Target, hydroxyisourate hydrolase from Hyphomicrobiales: MPGISIHAVDIGRGAAAKGLRVRVDRIGDETSTFVADGLVGANGLVNAAALGGVMPSGVYEATFYIGEYLAAGGTTPTFLDIVPFRFAINDPESHCHLPFKFTPYGFSCFRGAE

Starting antibody Fv, with heavy chain (HC) and light chain (LC) each numbered sequentially: VH: QVQLVQSGAEVKKPGSSVKVSCKASGGSISELLISWVRQAPGQGLEWMGWIIHLYGNINYAQKFQGRVIITADESSNTAYMELNSLKSEDTAVYYCAKLREYNPRDPTDSNYGALDIWGQGTMVTVSS VL: DIVLTQTPLSLPVSLGDQASISCRSSQSHLFRYDKNSLHWYLQKPGQSPKLLIYKVSKRFSGVPDRFSGSGSGTDFTLKISRVEAEDLGVYFCSQGSFLLRFTFGAGTKLELK

This is the structural model for those sequences.
């Protein structure tokens, strides 16, 4: 199954990061282009149907808008604001799963198991 | 450089539909975000929706949800906007425009939301 | 939804004047992270809009340096240091960074006295 899935967890609250905005771009040599964006749903997955389609080989970047998420949840952001994560897709036939786990002060993002 | 050329003016009756074309040159329509914006006579700009054909990604403004259909055809390098159930208040110039791509080698260039290349516009007049 | 409020709606000038156009956003939180996405377009009579300033203060290719943009929070300004005849037309502020849902100000008509 091709495509990108992103699962975001607010470790500080022990819950899915519902409402976190995430954007995906494709990174070229001279220019970068928009692919999709969406909000994290109650199941912790980014709601962006276009991410489920075929993703050509190339370099991509996910951008996580943590500061606006924290502010909307009543927490004043003091450290993390926007987190970019640049990654490659080398096999469009394979699924690319990205777990994203964060607190207001740190994060992890890596290629997860499908 | 990318250029966008639109189809010619149209006169339509209330209740009918219109389909405006936007042909790209100097780039592939399928890889561009093509946005549709309209302008009623003497009025401001109103966003209608956009498409990125390569990723099957389409977004419509709430006001037009259910009446607008935005598509693209890779073989003709053309995007289309179809507006159904036309009313007199749909009389406007309809523009296609592409989203500006950012330069990843420029550390100060990290955001989007600007429409850098616009088509010439298509006047659609809805009258009985 | 983000509402952009432009003032003034009409700005009569003489050639050589300095001109200043304001745009105010209804939502400050989208601009608080130094990732401003407020843009300015010029629509000359009978023409399509053209990108003038993007990302608050960056001049688009071919735009003269007499145009400058500034602002933060909810308040943004476009300035023209010395108005020329080619600058006449309608100026729109715009944003599109939140889920790429574009919104526009109502426009400011720059016209001769």
């Amino acid at each position: 199954m091709p495509g990108i899935s992103i699962h975001a967890v607010d470790i500080g609250r022990g819950a899915a990061a519902k409402g976190l905005r995430v954007r995906v771009d494709r990174i070229g040599d001279e220019t970068s282009t928009f692919v999709a964006d969406g909000l994290v749903g109650a199941n912790g997955l980014v709601n962006a149907a276009a991410l489920g389609g075929v993703m050509p080989s190339g370099v991509y970047e996910a951008t996580f808008y943590i500061g606006e998420y924290l502010a909307a949840g009543g927490t004043t952001p003091t450290f993390l604001d926007i987190v970019p994560f640049r990654f490659a897709i080398n096999d469009p036939e394979s699924h690319c799963h990205l777990p994203f786990k964060f607190t207001p002060y740190g994060f992890s993002c890596f290629r997860g198991a499908e | 450089q990318v250029q966008l050329v639109q189809s010619g003016a149209e006169v339509k009756k209330p209740g009918s539909s219109v389909k405006v074309s936007c042909k790209a040159s100097g780039g592939s329509i399928s890889e561009l975000l093509i946005s549709w914006v309209r302008q009623a006579p003497g009025q401001g700009l109103e966003w209608m929706g956009w498409i990125i054909h390569l990723y099957g990604n389409i977004n419509y403004a709430q006001k037009f949800q259910g009446r607008v259909i935005i598509t693209a055809d890779e073989s003709s390098n053309t995007a289309y906007m179809e507006l159904n159930s036309l009313k007199s208040e749909d009389t406007a110039v309809y523009y296609c425009a592409k989203l500006r791509e950012y330069n990843p080698r420029d550390p100060t260039d990290s955001n989007y939301g600007a429409l850098d290349i616009w088509g010439q516009g298509t006047m659609v007049t809805v009258s009985s | 939804d983000i509402v952009l409020t432009q003032t003034p709606l009409s700005l009569p000038v003489s050639l050589g004047d300095q001109a200043s156009i304001s745009c105010r956003s209804s939502q400050s939180h989208l601009f608080r992270y130094d990732k401003n996405s407020l843009h300015w377009y010029l629509q000359k009579p009978g023409q399509s809009p053209k990108l003038l300033i993007y990302k608050v203060s960056k001049r688009f290719s071919g735009v003269p340096d007499r145009f400058s943009g500034s602002g933060s929070g909810t308040d943004f300004t476009l300035k023209i240091s010395r108005v020329e005849a080619e600058d006449l037309g309608v100026y729109f502020c715009s944003q599109g960074s939140f889920l790429l849902r574009f919104t526009f100000g109502a426009g400011t008509k720059l016209e001769l006295k």

All structures and binding changes described here are computational predictions, not experimental observations.

## Trial 1

What do HC Tyr55Asn and Tyr112Lys do together? HC Tyr55 rests on target Val35 and Met55, while HC Tyr112 lies against target Arg23 and Asp25 and hydrogen-bonds to the latter.

Prediction: The design ranks far worse than the start, which remains the current lead. No reliable complex emerges, so the loss of aromatic packing is only a possible cause.

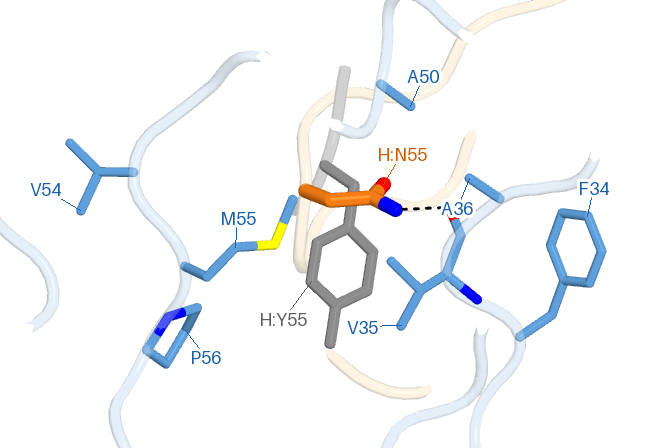
HC Tyr55Asn near target Val35 and Met55, with the old side chain gray, the new one orange and target residues blue. These views use one predicted model apiece and draw its polar contacts as dashes; only those that persist from model to model count as bonds in the text.

## Trial 2

How does HC Tyr55Pro alone affect the contact with target Val35 and Met55?

Prediction: Predicted binding is greatly reduced. Proline still touches both residues, but HC Leu33 loses target Phe34, while LC Arg32 picks up target Glu68. Proline's constrained backbone may distort the loop, and its small ring may be a poor replacement for tyrosine.

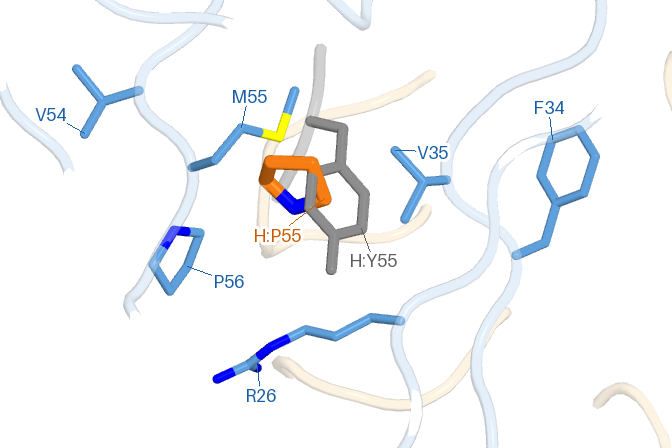
HC Tyr55Pro with target Val35, Met55 and Pro56.

## Trial 3

What follows from HC Glu101Asp and Asn111Leu with LC Leu30Ile and Ser97Arg? HC Glu101 contacts target Thr31 and Thr33, and HC Asn111 grazes target Arg23. LC Leu30 has no stable contact, while the LC Ser97 backbone hydrogen-bonds to target Arg21.

Prediction: Predicted binding is essentially unchanged, and the substitutions are not kept. The shorter HC Asp101 reaches only target Thr31, the bond to Arg21 disappears, and some packing is lost elsewhere. These contacts may be dispensable, or their loss may be offset.

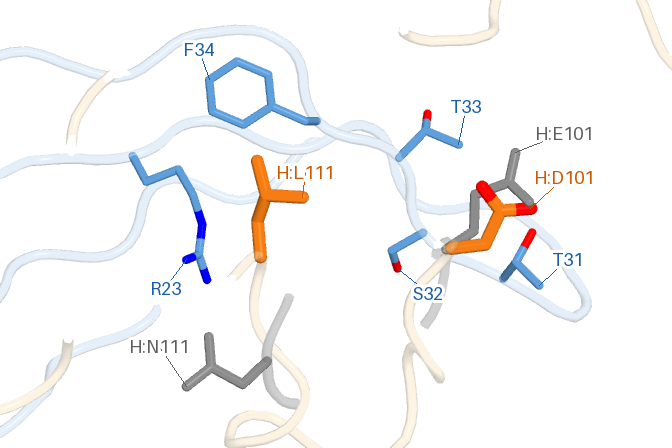
HC Glu101Asp and Asn111Leu with target Arg23, Thr31 and Thr33.

## Trial 4

LC Phe98 lies against target Arg21. What does LC Phe98Arg do?

Prediction: It ranks worse. The new arginine still touches target Arg21 and forms a salt bridge with target Glu68. Repulsion between the two neighboring arginines probably outweighs that attraction.

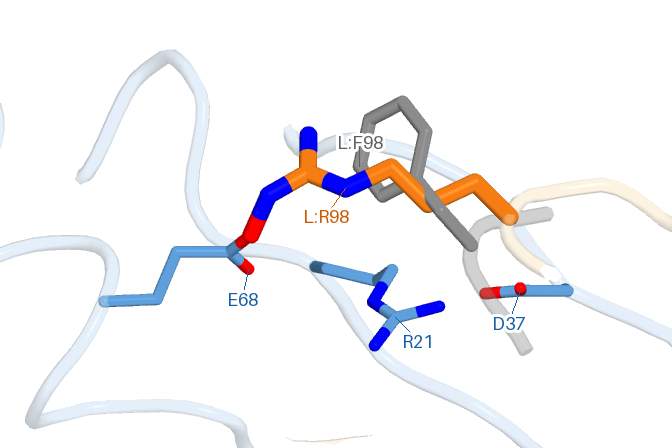
LC Phe98Arg with target Arg21, Asp37 and Glu68.

## Trial 5

How do HC Ile52Leu, Gly56His and Arg105Asp fare with LC Arg32Lys? HC Ile52 contacts target Phe34 and Val35, HC Gly56 has no lasting contact, HC Arg105 hydrogen-bonds to the target Asp29 backbone, and LC Arg32 touches target Pro77.

Prediction: Predicted binding is reduced. HC Leu52 keeps both partners, but none of the other new residues engages the target. An aspartate at HC 105 may be unwelcome near the acidic target Asp29 and Glu30, though its effect is not isolated.

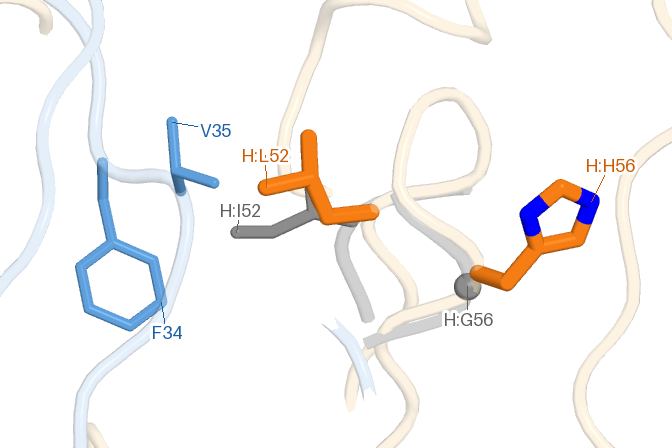
HC Ile52Leu and Gly56His with target Phe34 and Val35.

## Trial 6

What about HC Asn57Thr with LC Phe98Leu? HC Asn57 hydrogen-bonds to the target Val35 backbone and touches target Ala50, while LC Phe98 rests on target Arg21.

Prediction: The pair ranks worse. HC Thr57 retains target Ala50 but loses the hydrogen bond. LC Leu98 spreads over target Arg21, Asp37, Gly38 and Leu39, yet HC Trp50 loses target Phe34 and LC Leu99 loses target Asp37. The losses apparently outweigh the added packing.

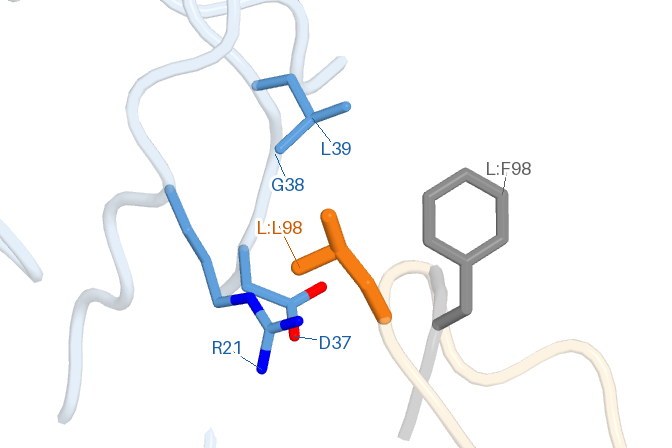
LC Phe98Leu with target Arg21, Asp37, Gly38 and Leu39, the old binder superimposed on the new pose.

## Trial 7

What happens with HC Leu33Asp, Asn111Tyr and Tyr112Phe plus LC Leu100Trp? Both leucines contact target Phe34. HC Asn111 brushes target Arg23, and HC Tyr112 touches target Arg23 and Asp25, hydrogen-bonding to Asp25.

Prediction: Predicted binding is sharply reduced, and the antibody cannot be placed with confidence. A charge and a bulky ring beside hydrophobic target Phe34 could be responsible, as could removing the tyrosine hydroxyl.

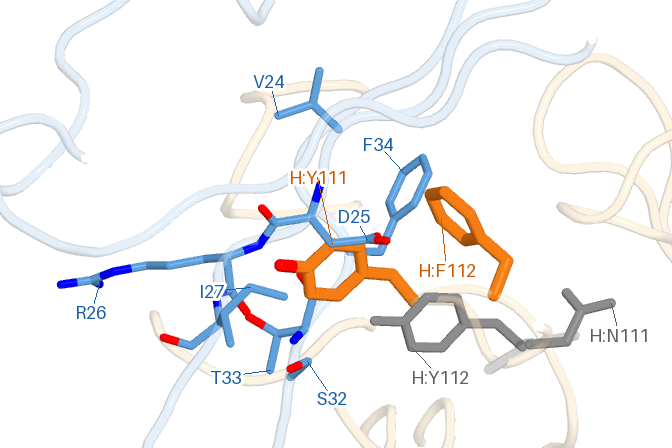
HC Tyr112Phe and Asn111Tyr overlaid on the earlier design's pose, with target Asp25, Thr33 and Phe34.

## Trial 8

LC Leu99 packs against target Asp37 and hydrogen-bonds to it through its own backbone. What is the effect of LC Leu99Gly?

Prediction: Predicted binding is improved, and this becomes the current lead. Glycine keeps the hydrogen bond without the packing, and contacts elsewhere with target Phe34, Arg23 and Gly67 are lost. These changes do not explain the gain, but glycine may let the loop adopt a less strained shape.

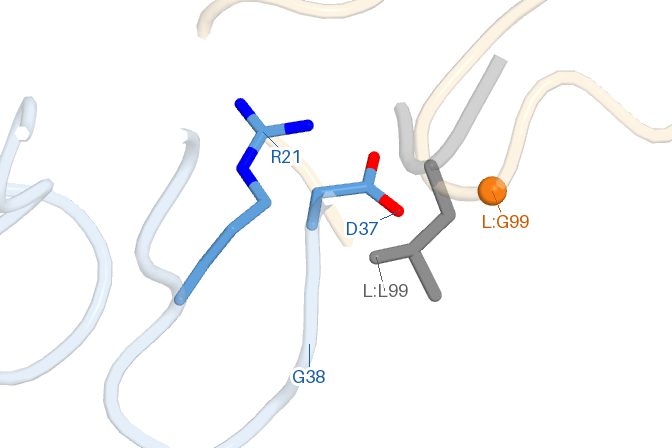
LC Leu99Gly with target Arg21, Asp37 and Gly38.

## Trial 9

How do HC Tyr55Phe, Tyr102His and Arg105Met perform with LC Phe98Val? In the current lead, HC Tyr55 covers target Val35, Met55 and Pro56. HC Tyr102 touches and hydrogen-bonds to target Asp25 and Ser32, and HC Arg105 bonds to the target Asp29 backbone. LC Phe98 spans target Arg21 and Asp37 to Leu39.

Prediction: The variant ranks worse. HC Phe55 keeps its packing and adds target Arg26, but HC His102 loses target Asp25 and HC Met105 loses target Asp29. LC Val98 only grazes target Arg21, perhaps being too short for that surface. No single substitution can be blamed.

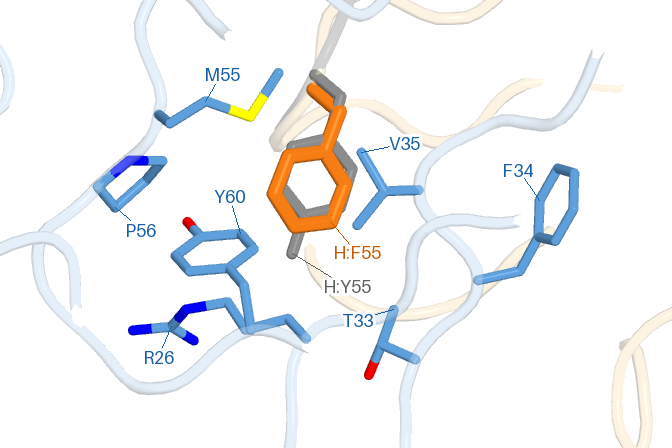
HC Tyr55Phe with target Arg26, Val35, Met55 and Pro56.

## Trial 10

What comes of HC Asn111Arg with LC Tyr33Thr, Asp34Asn and Phe98Arg? The HC Asn111 backbone bonds to target Arg23. LC Tyr33 contacts target Tyr65, Asp81 and Ile82, hydrogen-bonding to Asp81. LC Asp34 forms a salt bridge with target Arg21, which LC Phe98 covers along with target Asp37 to Leu39.

Prediction: Predicted binding is greatly reduced. HC Arg111 adds a salt bridge to target Glu61 and a hydrogen bond to target Thr63. However, LC Thr33 keeps only target Ile82, LC Arg98 keeps only target Arg21, and LC Asn34 disengages. Removing a negative charge beside target Arg21 while adding a positive one probably compounds the lost aromatic packing.

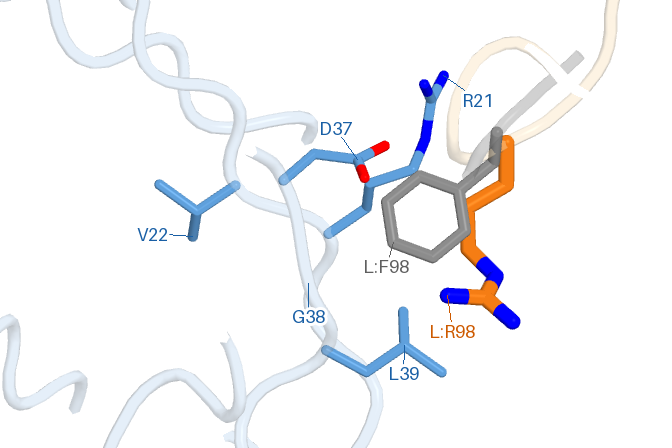
LC Phe98Arg with target Arg21, Asp37, Gly38 and Leu39.

## Trial 11

What do HC Leu54Tyr and Leu99Phe do alongside LC Tyr33Gly and Phe98Asn? HC Leu54 touches target Pro56, and HC Leu99 skims target Phe34. LC Tyr33 sits on target Tyr65, Asp81 and Ile82, and LC Phe98 on target Arg21 and Asp37 to Leu39.

Prediction: This combination ranks far worse and gives no dependable pose. Removing both LC rings is a plausible cause, though the larger HC side chains could also crowd the interface.

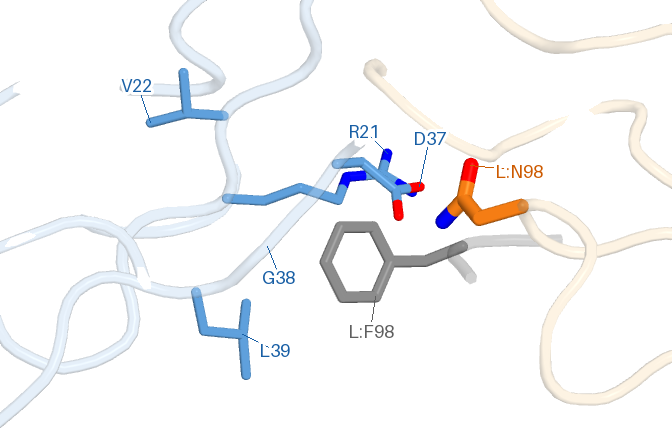
LC Phe98Asn overlaid on the earlier design's pose, with target Arg21, Asp37 and Leu39.

## Trial 12

HC Ile52 rests against target Phe34. How does HC Ile52Asp fare?

Prediction: Predicted binding is strongly reduced. Aspartate makes only marginal contact with target Phe34 and Val35. This nonpolar patch likely offers nothing to repay the cost of stripping water from a charged group.

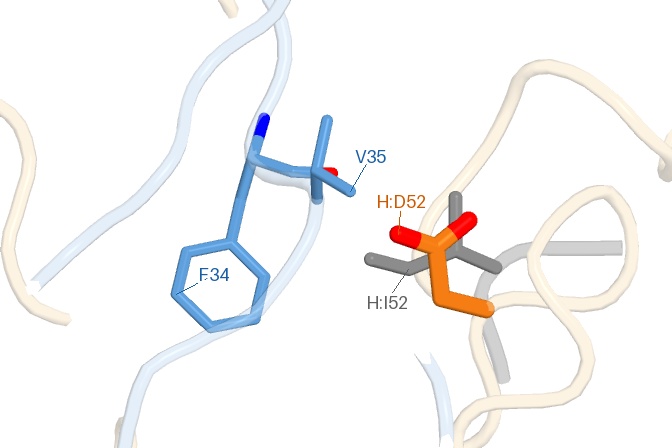
HC Ile52Asp with target Phe34 and Val35.

## Trial 13

What does LC Gly99Ile do, given that the glycine backbone hydrogen-bonds to target Asp37?

Prediction: It ranks far worse. Isoleucine keeps the bond and adds packing on target Asp37, and HC Tyr112 gains a hydrogen bond to target Tyr65, so the contacts do not account for the drop. Since glycine also outranks leucine, the loop may need flexibility or little bulk here.

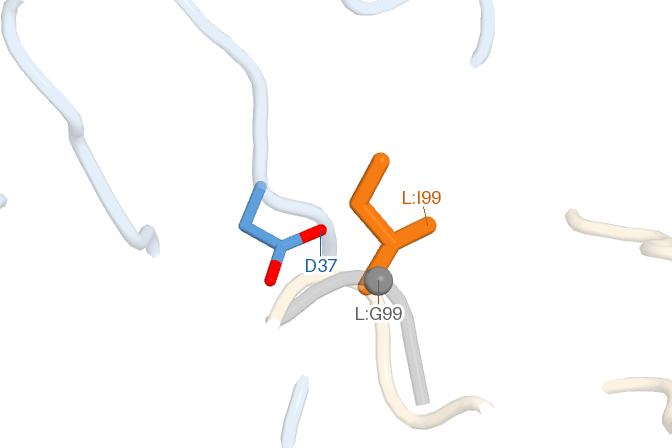
LC Gly99Ile with target Asp37.

## Trial 14

What results from HC Tyr102Leu with LC His29Leu? HC Tyr102 touches target Asp25 and Ser32, hydrogen-bonding to Asp25 and pairing backbone to backbone with Ser32. LC His29 has no stable target contact.

Prediction: The pair ranks better and is carried into the current lead. HC Leu102 keeps only the backbone bond, and LC Leu29 makes no lasting contact. HC Tyr112 now hydrogen-bonds to target Asp25 and touches target Arg23, which also bonds to the HC Ser110 backbone. HC Pro104 loses target Ile27, and the LC Asp34 salt bridge breaks. The smaller side chain at HC 102 may let its loop settle better, but neither substitution is tested alone.

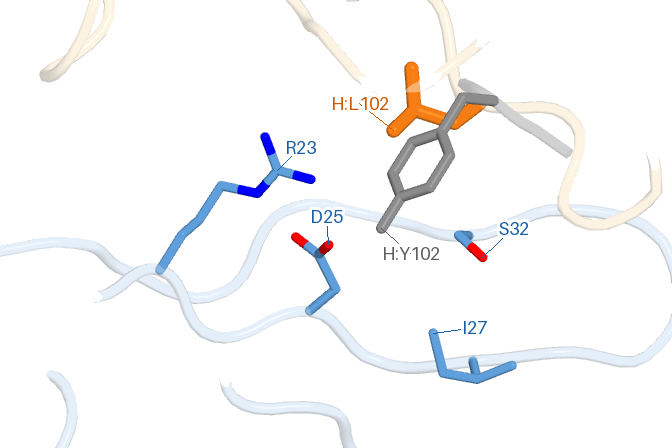
HC Tyr102Leu with target Arg23, Asp25, Ile27 and Ser32.

## Trial 15

HC Glu101 lies along target Thr31 and Thr33. What does the charge reversal HC Glu101Lys do?

Prediction: Predicted binding is about unchanged, and the current lead stays. Lysine contacts the same uncharged threonines, suggesting that the sign of the charge matters little here.

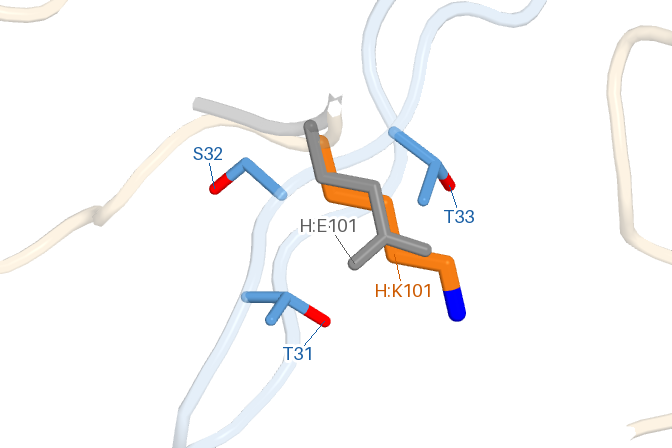
HC Glu101Lys with target Thr31, Ser32 and Thr33.

## Trial 16

How do HC Leu33Val and Tyr112Phe combine with LC Phe98Ser and Leu100Ile? HC Leu33 grazes target Phe34, and LC Leu100 packs against it. HC Tyr112 contacts target Arg23, Asp25, Thr33 and Phe34, hydrogen-bonding to Asp25 and the backbone of the last two. LC Phe98 covers target Arg21 and Asp37 to Leu39.

Prediction: Predicted binding is greatly reduced. Lacking a hydroxyl, HC Phe112 retains only packing on target Arg23 and Phe34, and the other new residues make no stable contact. Lost hydrogen bonds and lost packing probably both contribute.

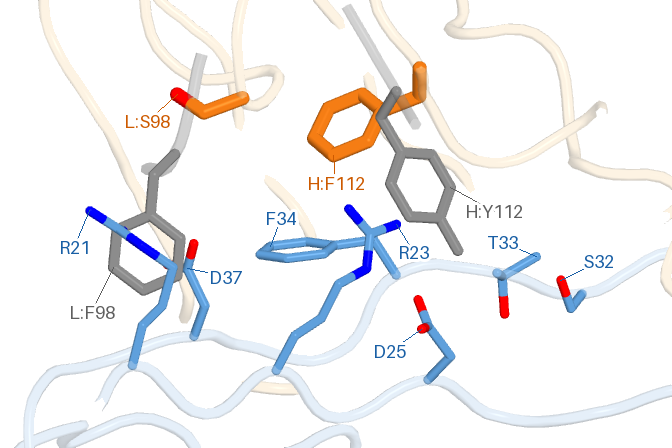
HC Tyr112Phe and LC Phe98Ser with target Arg21, Arg23, Asp25 and Phe34.

## Trial 17

What happens with HC His53Gln, Glu101Lys and Asn111His plus LC Gly96Ala? HC Glu101 contacts target Thr31 and Thr33, HC Asn111 brushes target Arg23, and the other two have no lasting target contact.

Prediction: Predicted binding is improved, and all four substitutions join the current lead. Their own contacts stay the same, but LC Asp34 regains its salt bridge with target Arg21. An indirect effect on loop shape is plausible. HC Glu101Lys was neutral alone, so the gain probably involves at least one of the others.

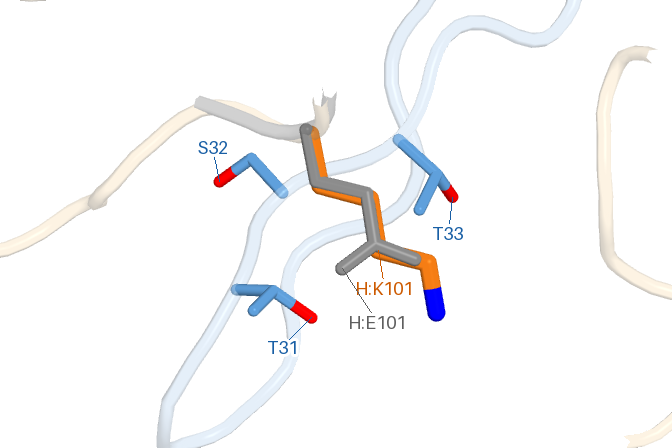
HC Glu101Lys beside target Thr31, Ser32 and Thr33.

## Which design ranks best?

The design from trial 17 does, ranking far better than the start with a confidently predicted interface. It carries HC His53Gln, Glu101Lys, Tyr102Leu and Asn111His, and LC His29Leu, Gly96Ala and Leu99Gly.

Final sequence: VH: QVQLVQSGAEVKKPGSSVKVSCKASGGSISELLISWVRQAPGQGLEWMGWIIQLYGNINYAQKFQGRVIITADESSNTAYMELNSLKSEDTAVYYCAKLRKLNPRDPTDSHYGALDIWGQGTMVTVSS VL: DIVLTQTPLSLPVSLGDQASISCRSSQSLLFRYDKNSLHWYLQKPGQSPKLLIYKVSKRFSGVPDRFSGSGSGTDFTLKISRVEAEDLGVYFCSQASFGLRFTFGAGTKLELK

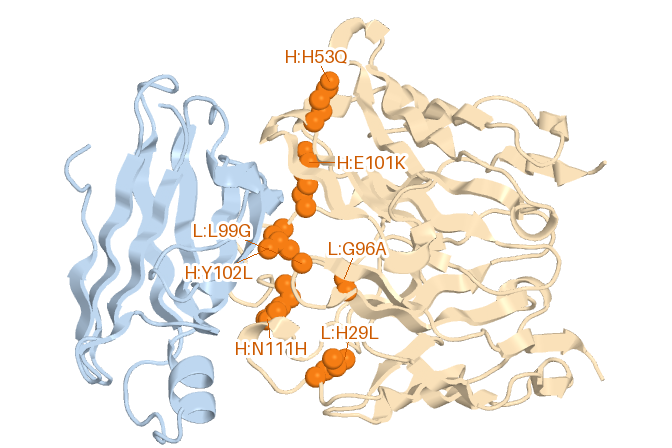
The final complex, with the target pale blue, the binder pale orange and side chains that differ from the start shown as orange spheres.

## What does this target want from a binder?

The predictions favor nonpolar cover for target Phe34, Val35, Met55 and Pro56, supplied by HC Ile52, HC Leu54, LC Leu100 and an aromatic ring at HC 55. They also favor tyrosine at HC 112, hydrogen-bonded to target Asp25 and the nearby backbone. HC Asn57, Leu102 and Arg105 bond to the target backbone too, while HC 101 tolerates either charge.

On the light chain, the preferred pattern is phenylalanine at 98 and aspartate at 34 beside target Arg21, with glycine at 99 bonding to target Asp37. LC Arg32 and Tyr33 extend the interface to target Tyr65 and Glu68. Single substitutions support the preferences at HC 52, HC 55, LC 98 and LC 99, while the others rest on combined trials and modelled contacts.

The predictions disfavor aspartate against target Phe34, positive charge at LC 98, proline at HC 55 and bulk at LC 99. Every variant that removes the ring from LC 33 or LC 98, or replaces HC Tyr112, also ranks worse. Extra contacts alone do not ensure better predicted binding, and a smaller side chain that preserves a backbone hydrogen bond can serve better.